Student: The site on ribosomal protein S8 from Phaeophyceae poses a chemical problem: leucines, valines and aromatic rings lie among charged side chains and exposed backbone. How does a helical minibinder of 63 residues cover the greasy parts and still satisfy the polar ones?

The target is: MLAKIINKLRNGYMVYHFGVSFKEVGFCTKFLDILWKENLIRGYKKTDKGILTIFLRYHDGSPICTRLVILSKPCDRLYLSLLDLSRVSDNFGTLIVSTTKGIMTSEKAISKGEGGEILAYVG

The starting binder is: SAARRVRALERERNVLVDDLMDQMRRMPNSPRGRERFVRLVAQASSIERQFNARIAEVRRAAQ

Predicted complex (target, then binder):
Amino acid sequence: MLAKIINKLRNGYMVYHFGVSFKEVGFCTKFLDILWKENLIRGYKKTDKGILTIFLRYHDGSPICTRLVILSKPCDRLYLSLLDLSRVSDNFGTLIVSTTKGIMTSEKAISKGEGGEILAYVG
Amino acid sequence: SAARRVRALERERNVLVDDLMDQMRRMPNSPRGRERFVRLVAQASSIERQFNARIAEVRRAAQ
């Protein structure tokens, strides 16, 4: 679940751990792949015992990702059209959206011509 | 000191941005809610840019 992953990441960064590990049965690799591609984490692995380890990234001794916020609500997901996403595209971190083509950054969704449901902010 | 001034600016920035993020989280999936969400993102972006510029100035002045 996205909220669990974000909470673990935020807590791990707060105490400057090298990585965070926890037992996870259902986990979404699409979100972690986005963080890796955006250089916000160093990577992740899952052992055969279901232990997920996420390796945190730091720059000059500081967390590279300073803000991790869940924006979605389970009962009322906010959908933004392509035009709405284009209006929010600027220097303000990265919005994570869910499109018909999968979970991606708002910038990638714009490049694919897709609107999407707002899930999270990472920055 | 410069480090103390930077931390104070970072705290103030974070308080303001966190409040805007809480408002974003409460926006309904309606035309007015979507418009307010977009405006809240723009407000947060503006606040981050303003504070980050002030922080950079404080750090530069301490060199």

Tutor: We can compare mutants with the best design so far, the reference. Every structure and binding effect here is a model's plausible estimate, and none is a measurement. Mutations are always in the binder, and numbering runs along each chain.

Student: What happens to binding if we go with V38D and S45N, both in helix 2?

Tutor: It is predicted to get much weaker. Binder V38 rests against target R87 and V88, and S45 against target F92. The mutant has no reliable placement, so its contacts are unknown. Burying a carboxylate beside V88 could be costly, but the two effects cannot be separated.

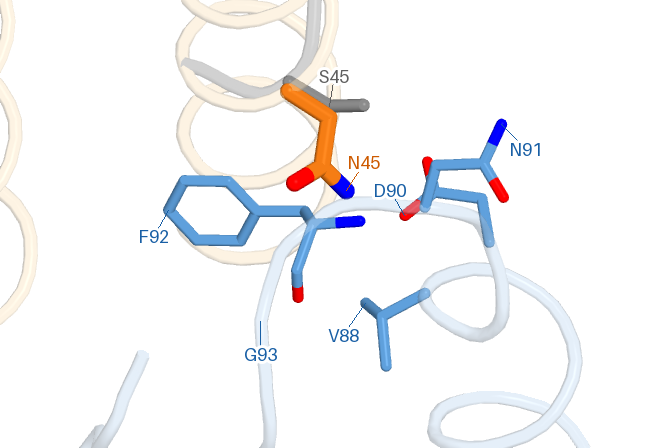
S45N is overlaid on the earlier pose near target D90, N91 and F92, with the old side chain gray, the new orange and target residues blue. Here and below, any dashes link polar atoms that lie close in one sampled model; the text follows the consensus of the predictions, so the two can differ.

Student: How would you describe the impact of E35A with F37Y?

Tutor: Negative, most likely, and the modelled pose becomes uncertain. In helix 2, alanine cannot keep E35's salt bridge to target R87. Tyrosine adds a hydroxyl where F37 sits among target L71, L78, L80 and I118, hydrocarbons that offer it no partner. Either could hurt.

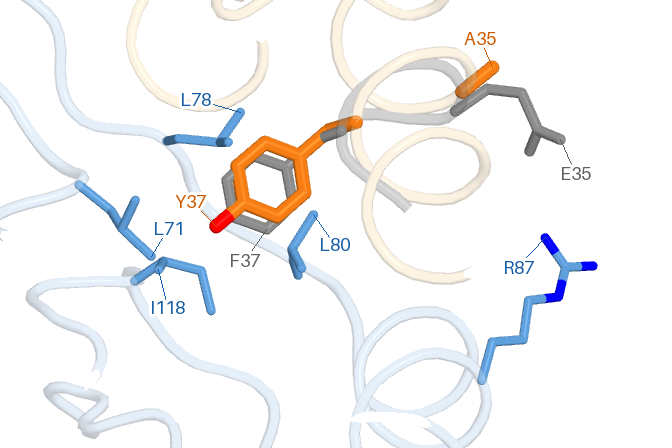
F37Y and E35A are shown with target L71, L78, L80, R87 and I118.

Student: True or false: V17F with M21F, in helix 1, would boost affinity.

Tutor: False; predicted affinity stays about level. Binder position 17 keeps target R67 and adds F92, while position 21 keeps target F92 and Y121 and adds R67 and V69. The rings appear to fit, but the extra contact brings no evident gain, so the reference stands.

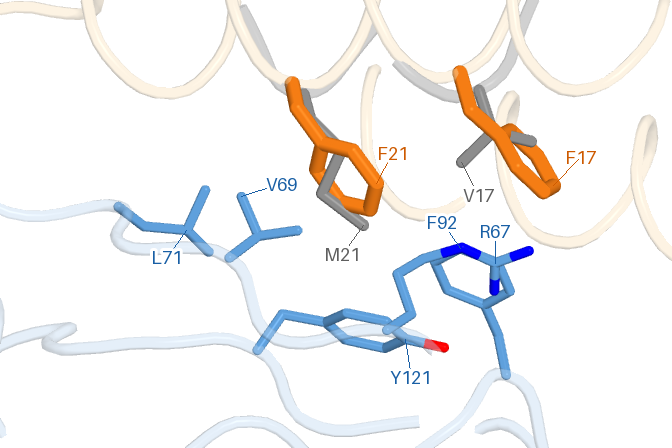
M21F and V17F are shown with target R67, V69, F92 and Y121.

Student: Where does V17I with V41E take binding?

Tutor: Down, by prediction. I17 adds target F92 to its R67 contact. In helix 2, E41 retains valine's contacts with target V88 and F92 and hydrogen-bonds to the S89 backbone, but binder V38 loses V88. Perhaps the new bond does not repay stripping water from an acid.

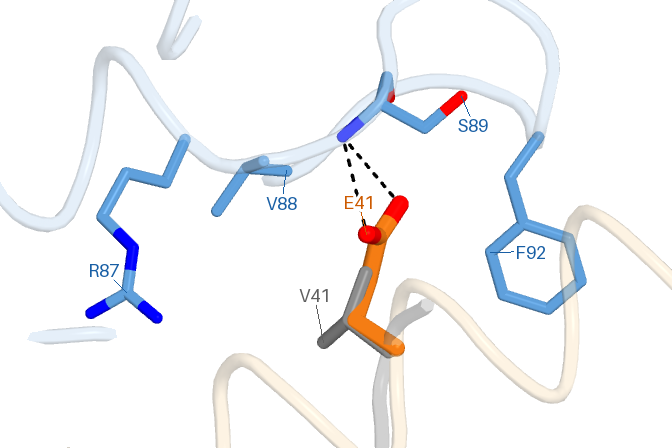
V41E is shown with target R87, V88, S89 and F92.

Student: How would you rate P28M with V38F?

Tutor: Strongly negative, most likely, with no dependable pose. Binder P28, in the loop, only grazes target D76 and L78, though its rigidity may shape the turn. Phenylalanine may also be too bulky for V38's place against target R87 and V88.

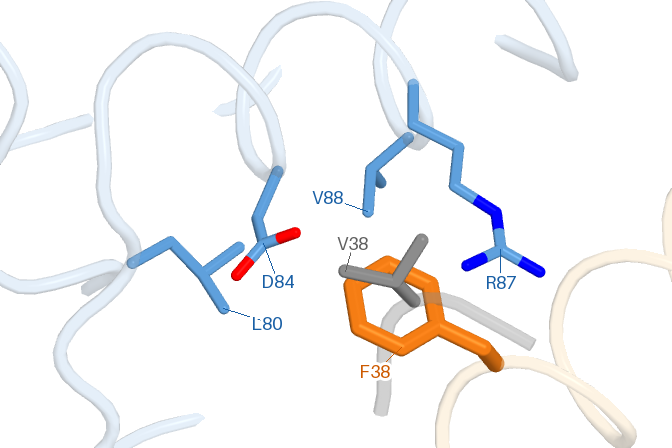
V38F is shown with target L80, D84, R87 and V88.

Student: True or false: M21I with E48W would tighten binding.

Tutor: False; computed affinity falls. I21 keeps target Y121 and trades F92 for V69. In helix 2, W48 lies against target R67 and F92 but cannot form glutamate's salt bridge to R67. Losing that charge pair is a plausible cause, although neighbouring contacts shift too.

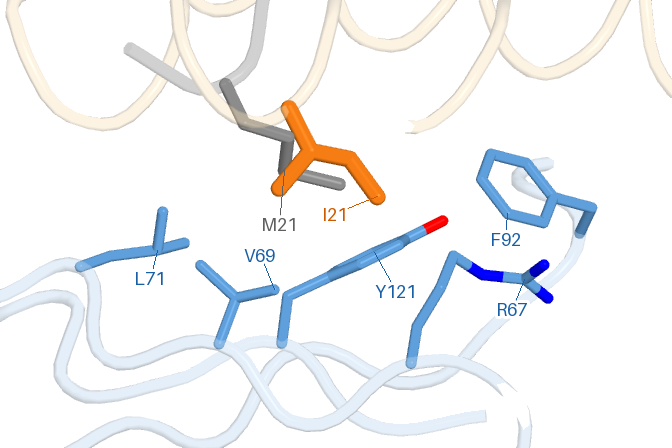
M21I is shown with target R67, V69, F92 and Y121.

Student: What happens with R25S and F37L?

Tutor: Predicted binding weakens sharply, and the binder has no trustworthy placement. R25, in helix 1, lies against target L71, which binder F37 also touches. Shrinking both side chains may leave that hydrophobic patch poorly covered.

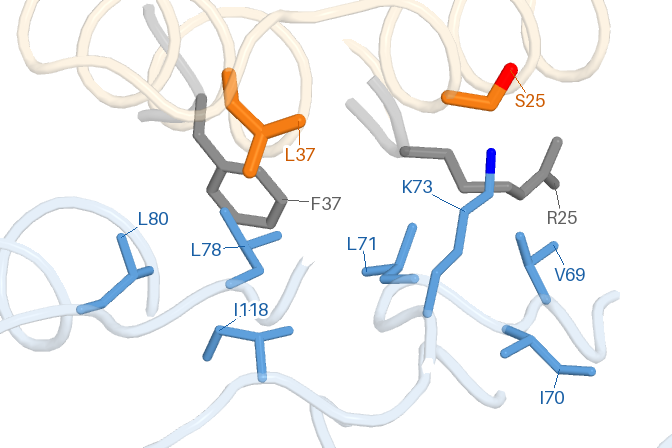
F37L and R25S are shown with target L71, L78, L80 and I118.

Student: What is the impact of D18S with R25F?

Tutor: Negligible, most likely, so neither is kept. Binder position 18, in helix 1, gives up its salt bridge to target R67. F25 spreads from target L71 onto I70, S72 and K73, with a backbone hydrogen bond to K73. The changes may offset each other, or both may matter little.

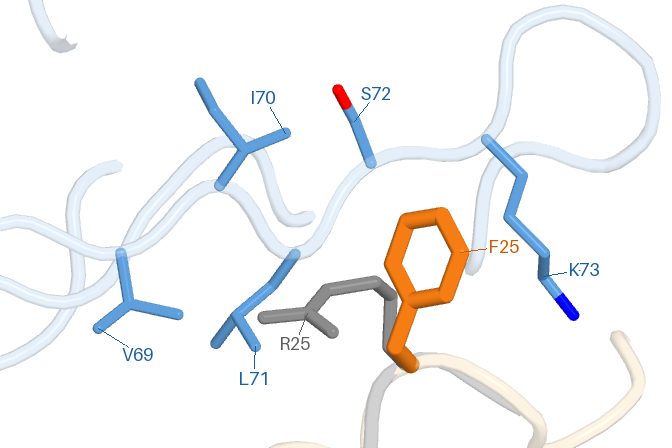
R25F is shown with target I70, L71, S72 and K73.

Student: True or false: R34Q with E48D would raise affinity.

Tutor: True, predicted affinity rises, and this becomes the reference. In helix 2, Q34 keeps arginine's contact with target L80 and adds a hydrogen bond to the Y79 backbone, a natural partner for an amide. The shorter D48 stays on target F92 but loses the R67 salt bridge, so that bridge appears dispensable here. The new bond may explain the gain, though neither mutation appears alone.

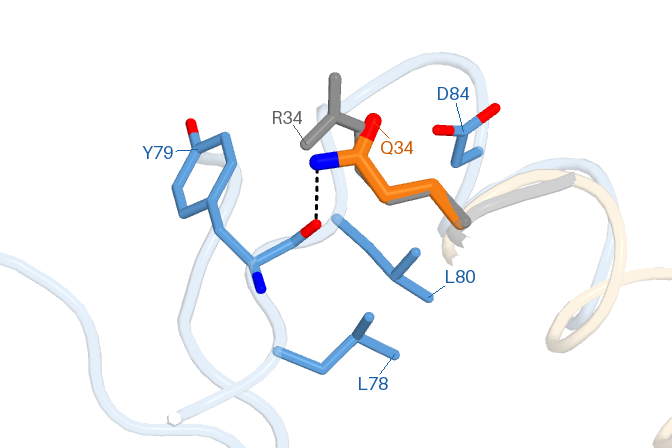
R34Q is shown with target L78, Y79, L80 and D84.

Student: What does M27Q with V41K do to binding?

Tutor: It improves in the prediction, and both are carried forward. Loop position 27 only brushes target K73 and L78, before and after. Where V41 touches just target V88, K41 also lies along F92, L95 and Y121, hydrogen-bonds to the V88 and F92 backbone, and forms a salt bridge with D90. Lysine's greasy stem and positive tip seem to suit this mixed pocket, unlike the earlier glutamate, although Q27 may contribute.

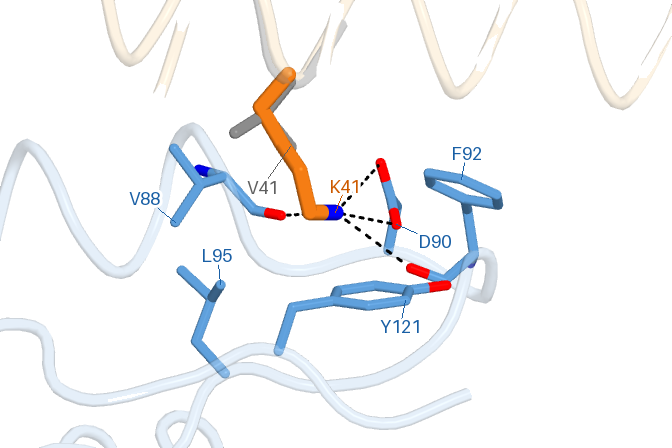
V41K is shown with target V88, D90, F92, L95 and Y121.

Student: How would you judge M21E with R25E?

Tutor: Very negative, most likely. E21 gains a salt bridge to target R67 and keeps Y121, but loses methionine's contacts with V69 and F92. E25 makes a backbone hydrogen bond to target K73 but leaves L71. Binder F37 and K41 lose hydrophobic contacts too. Acids seem a poor exchange for covering this greasy surface.

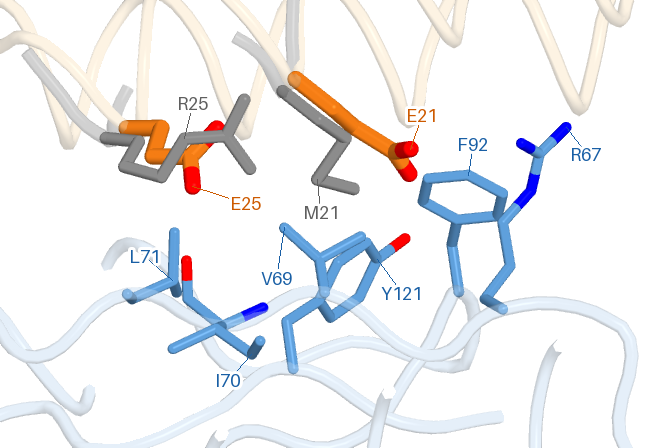
M21E and R25E are shown with target R67, V69, L71, F92 and Y121.

Student: True or false: M21V with A44V would strengthen binding.

Tutor: True, in the model, and this is the new reference. V21 keeps target V69 and Y121 while releasing R67 and F92. In helix 2, position 44 moves from target F92 to Y121, so the two valines may fit jointly against that ring. Binder F37 gains target V88, R49 gains F92, and D48 pairs with R67 as binder N14 and D18 let go of it. The benefit may lie in this broader resettling.

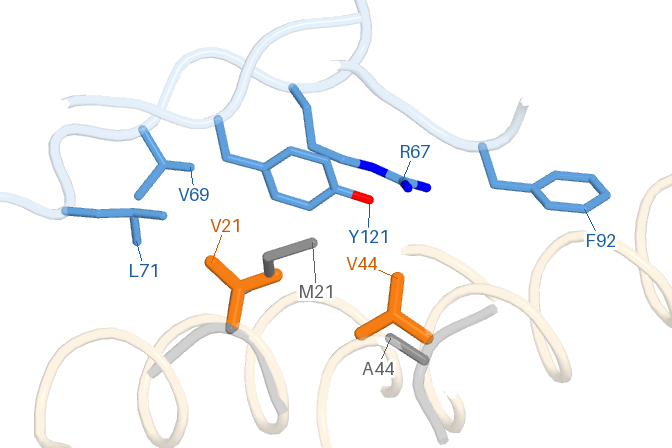
M21V and A44V are shown with target R67, V69, F92 and Y121.

Student: What happens if we go with F37L and V38I?

Tutor: Binding is expected to drop steeply. F37 reaches target L71, L78, L80, V88, L95 and I118, whereas leucine retains only L78. I38 keeps valine's partners, target D84, R87 and V88, while binder K41 loses its bond to the V88 backbone. The missing ring is the likelier cause, consistent with the earlier F37L mutant.

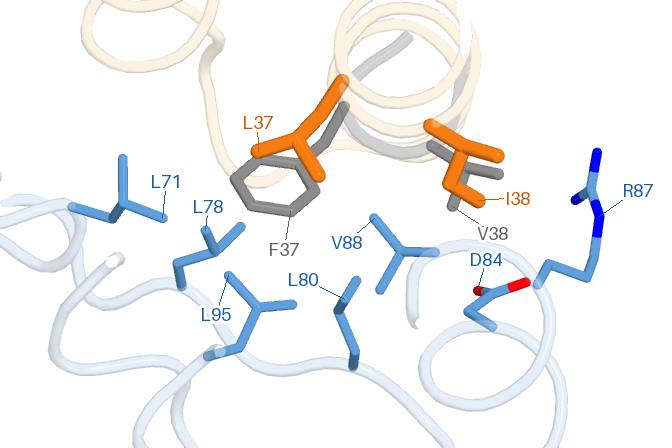
F37L and V38I are shown with target L71, L78, L80, V88 and L95.

Student: How would you describe K41F with R49W?

Tutor: Negative, most likely. F41 touches target V88, L95 and Y121, but a ring cannot supply lysine's backbone hydrogen bonds or its D90 salt bridge. Position 49, in helix 2, shifts from target F92 to N91. Hydrophobic contact alone seems insufficient at 41, though W49 may share the blame.

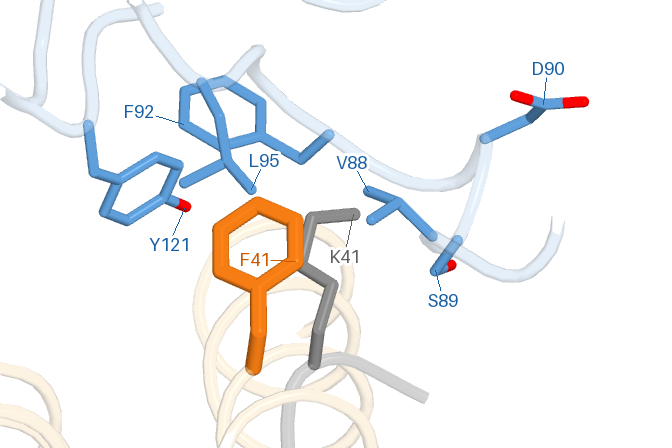
K41F is shown with target V88, D90, F92, L95 and Y121.

Student: True or false: V17P with E35W would boost affinity.

Tutor: False; modelled affinity goes down. Proline hardly reaches target R67, where valine sits against it, and it lacks the backbone NH that helix 1 would use. W35 gives up the salt bridge to target R87 and finds no lasting replacement. Both are plausible costs.

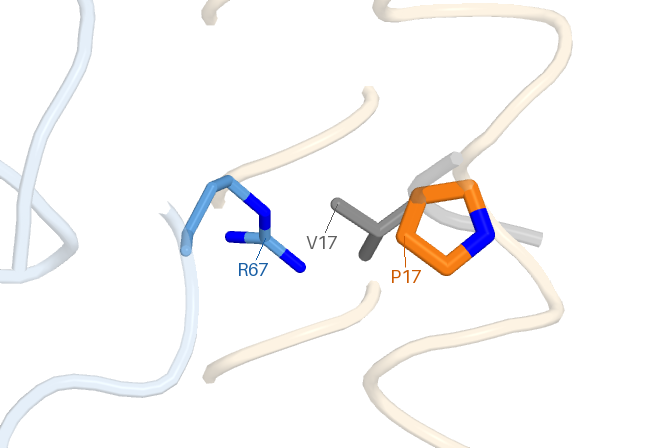
V17P is shown with target R67.

Student: What becomes of binding with E35I and D48E?

Tutor: It is predicted to weaken. E48 has the same partners as aspartate, bridging to target R67 and touching F92. I35 loses target R87 and makes no stable contact. That points toward position 35, although binder R25 also loses its backbone bond to target K73, and the longer acid at 48 may matter.

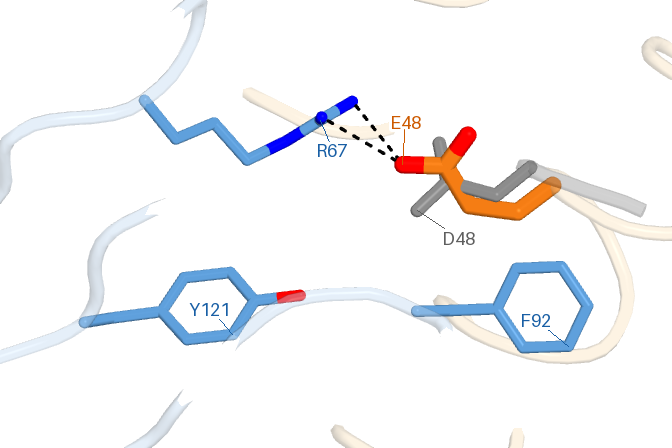
D48E is shown with target R67, F92 and Y121.

Student: What is your assessment of K41F with D48F?

Tutor: Strongly negative, most likely. F41 lies against target V88, N91, L95 and Y121 without lysine's polar bonds. F48 keeps target F92 but gives up the R67 salt bridge, which binder D18 takes over. The drop exceeds that of K41F with R49W, suggesting that a ring is unwelcome at 48, as with the earlier tryptophan.

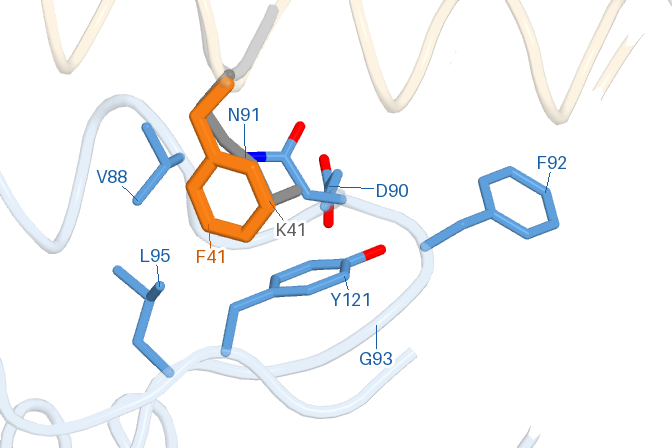
K41F is shown with target V88, D90, N91, L95 and Y121.

Student: True or false: V17D with N29E would raise affinity.

Tutor: False; predicted affinity declines. D17 turns valine's contact with target R67 into a salt bridge. In the loop, E29 loses asparagine's hydrogen bonds to the target R77 and Y79 backbone and its contact with L78. It keeps a backbone bond to target D76 but brings a like charge near it. Those costs probably outweigh the new bridge.

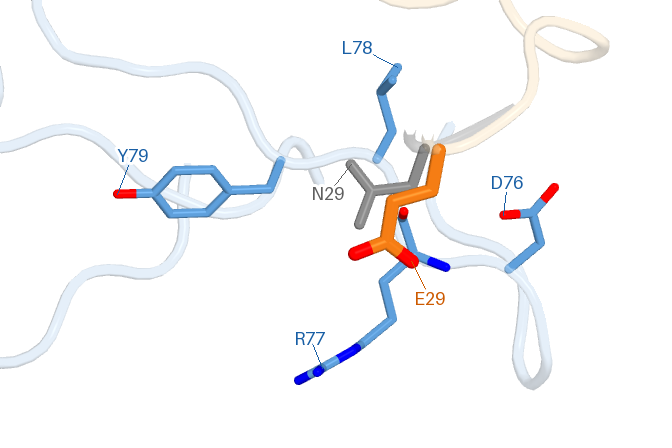
N29E is shown with target D76, R77, L78 and Y79.

Student: Which design comes out best overall?

Tutor: The one carrying M21V, M27Q, R34Q, V41K, A44V and E48D. It is predicted to bind far better than the start, with a confidently modelled interface.

Its sequence is: SAARRVRALERERNVLVDDLVDQMRRQPNSPRGQERFVRLKAQVSSIDRQFNARIAEVRRAAQ

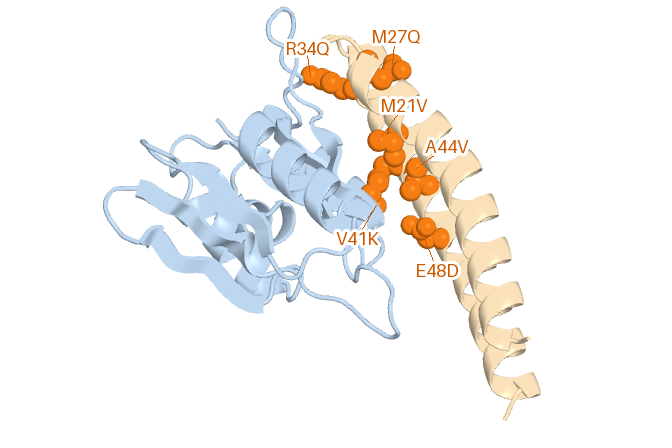
The whole final complex is shown with the target pale blue, the binder pale orange and side chains that differ from the start as orange spheres.

Student: So what does this target want from a binder?

Tutor: With the caution that the mutations come in pairs, the predictions favor a hydrophobic centre with well-placed polar groups around it. Binder F37 fills the target patch around L71, L78, L80 and I118, with a compact V38 beside it on V88. Valines at binder 21 and 44 meet target Y121. Binder K41 supplies both hydrocarbon contact and a positive tip for target D90 and the nearby backbone.

Around these, the predictions favor amides at binder 29 and 34 for the target backbone near Y79, glutamate at 35 for target R87, and aspartate at 48 beside target R67 and F92. At binder 25, arginine or phenylalanine can cover target L71.

They disfavor shrinking F37 or giving it a hydroxyl, enlarging or charging V38, removing the acid at 35, and placing rings at 41 or 48. Proline at 17 and acids at 21, 25, 29 or 41 also accompany weaker predicted binding. An added salt bridge seems a poor bargain when it costs hydrophobic packing or backbone hydrogen bonds.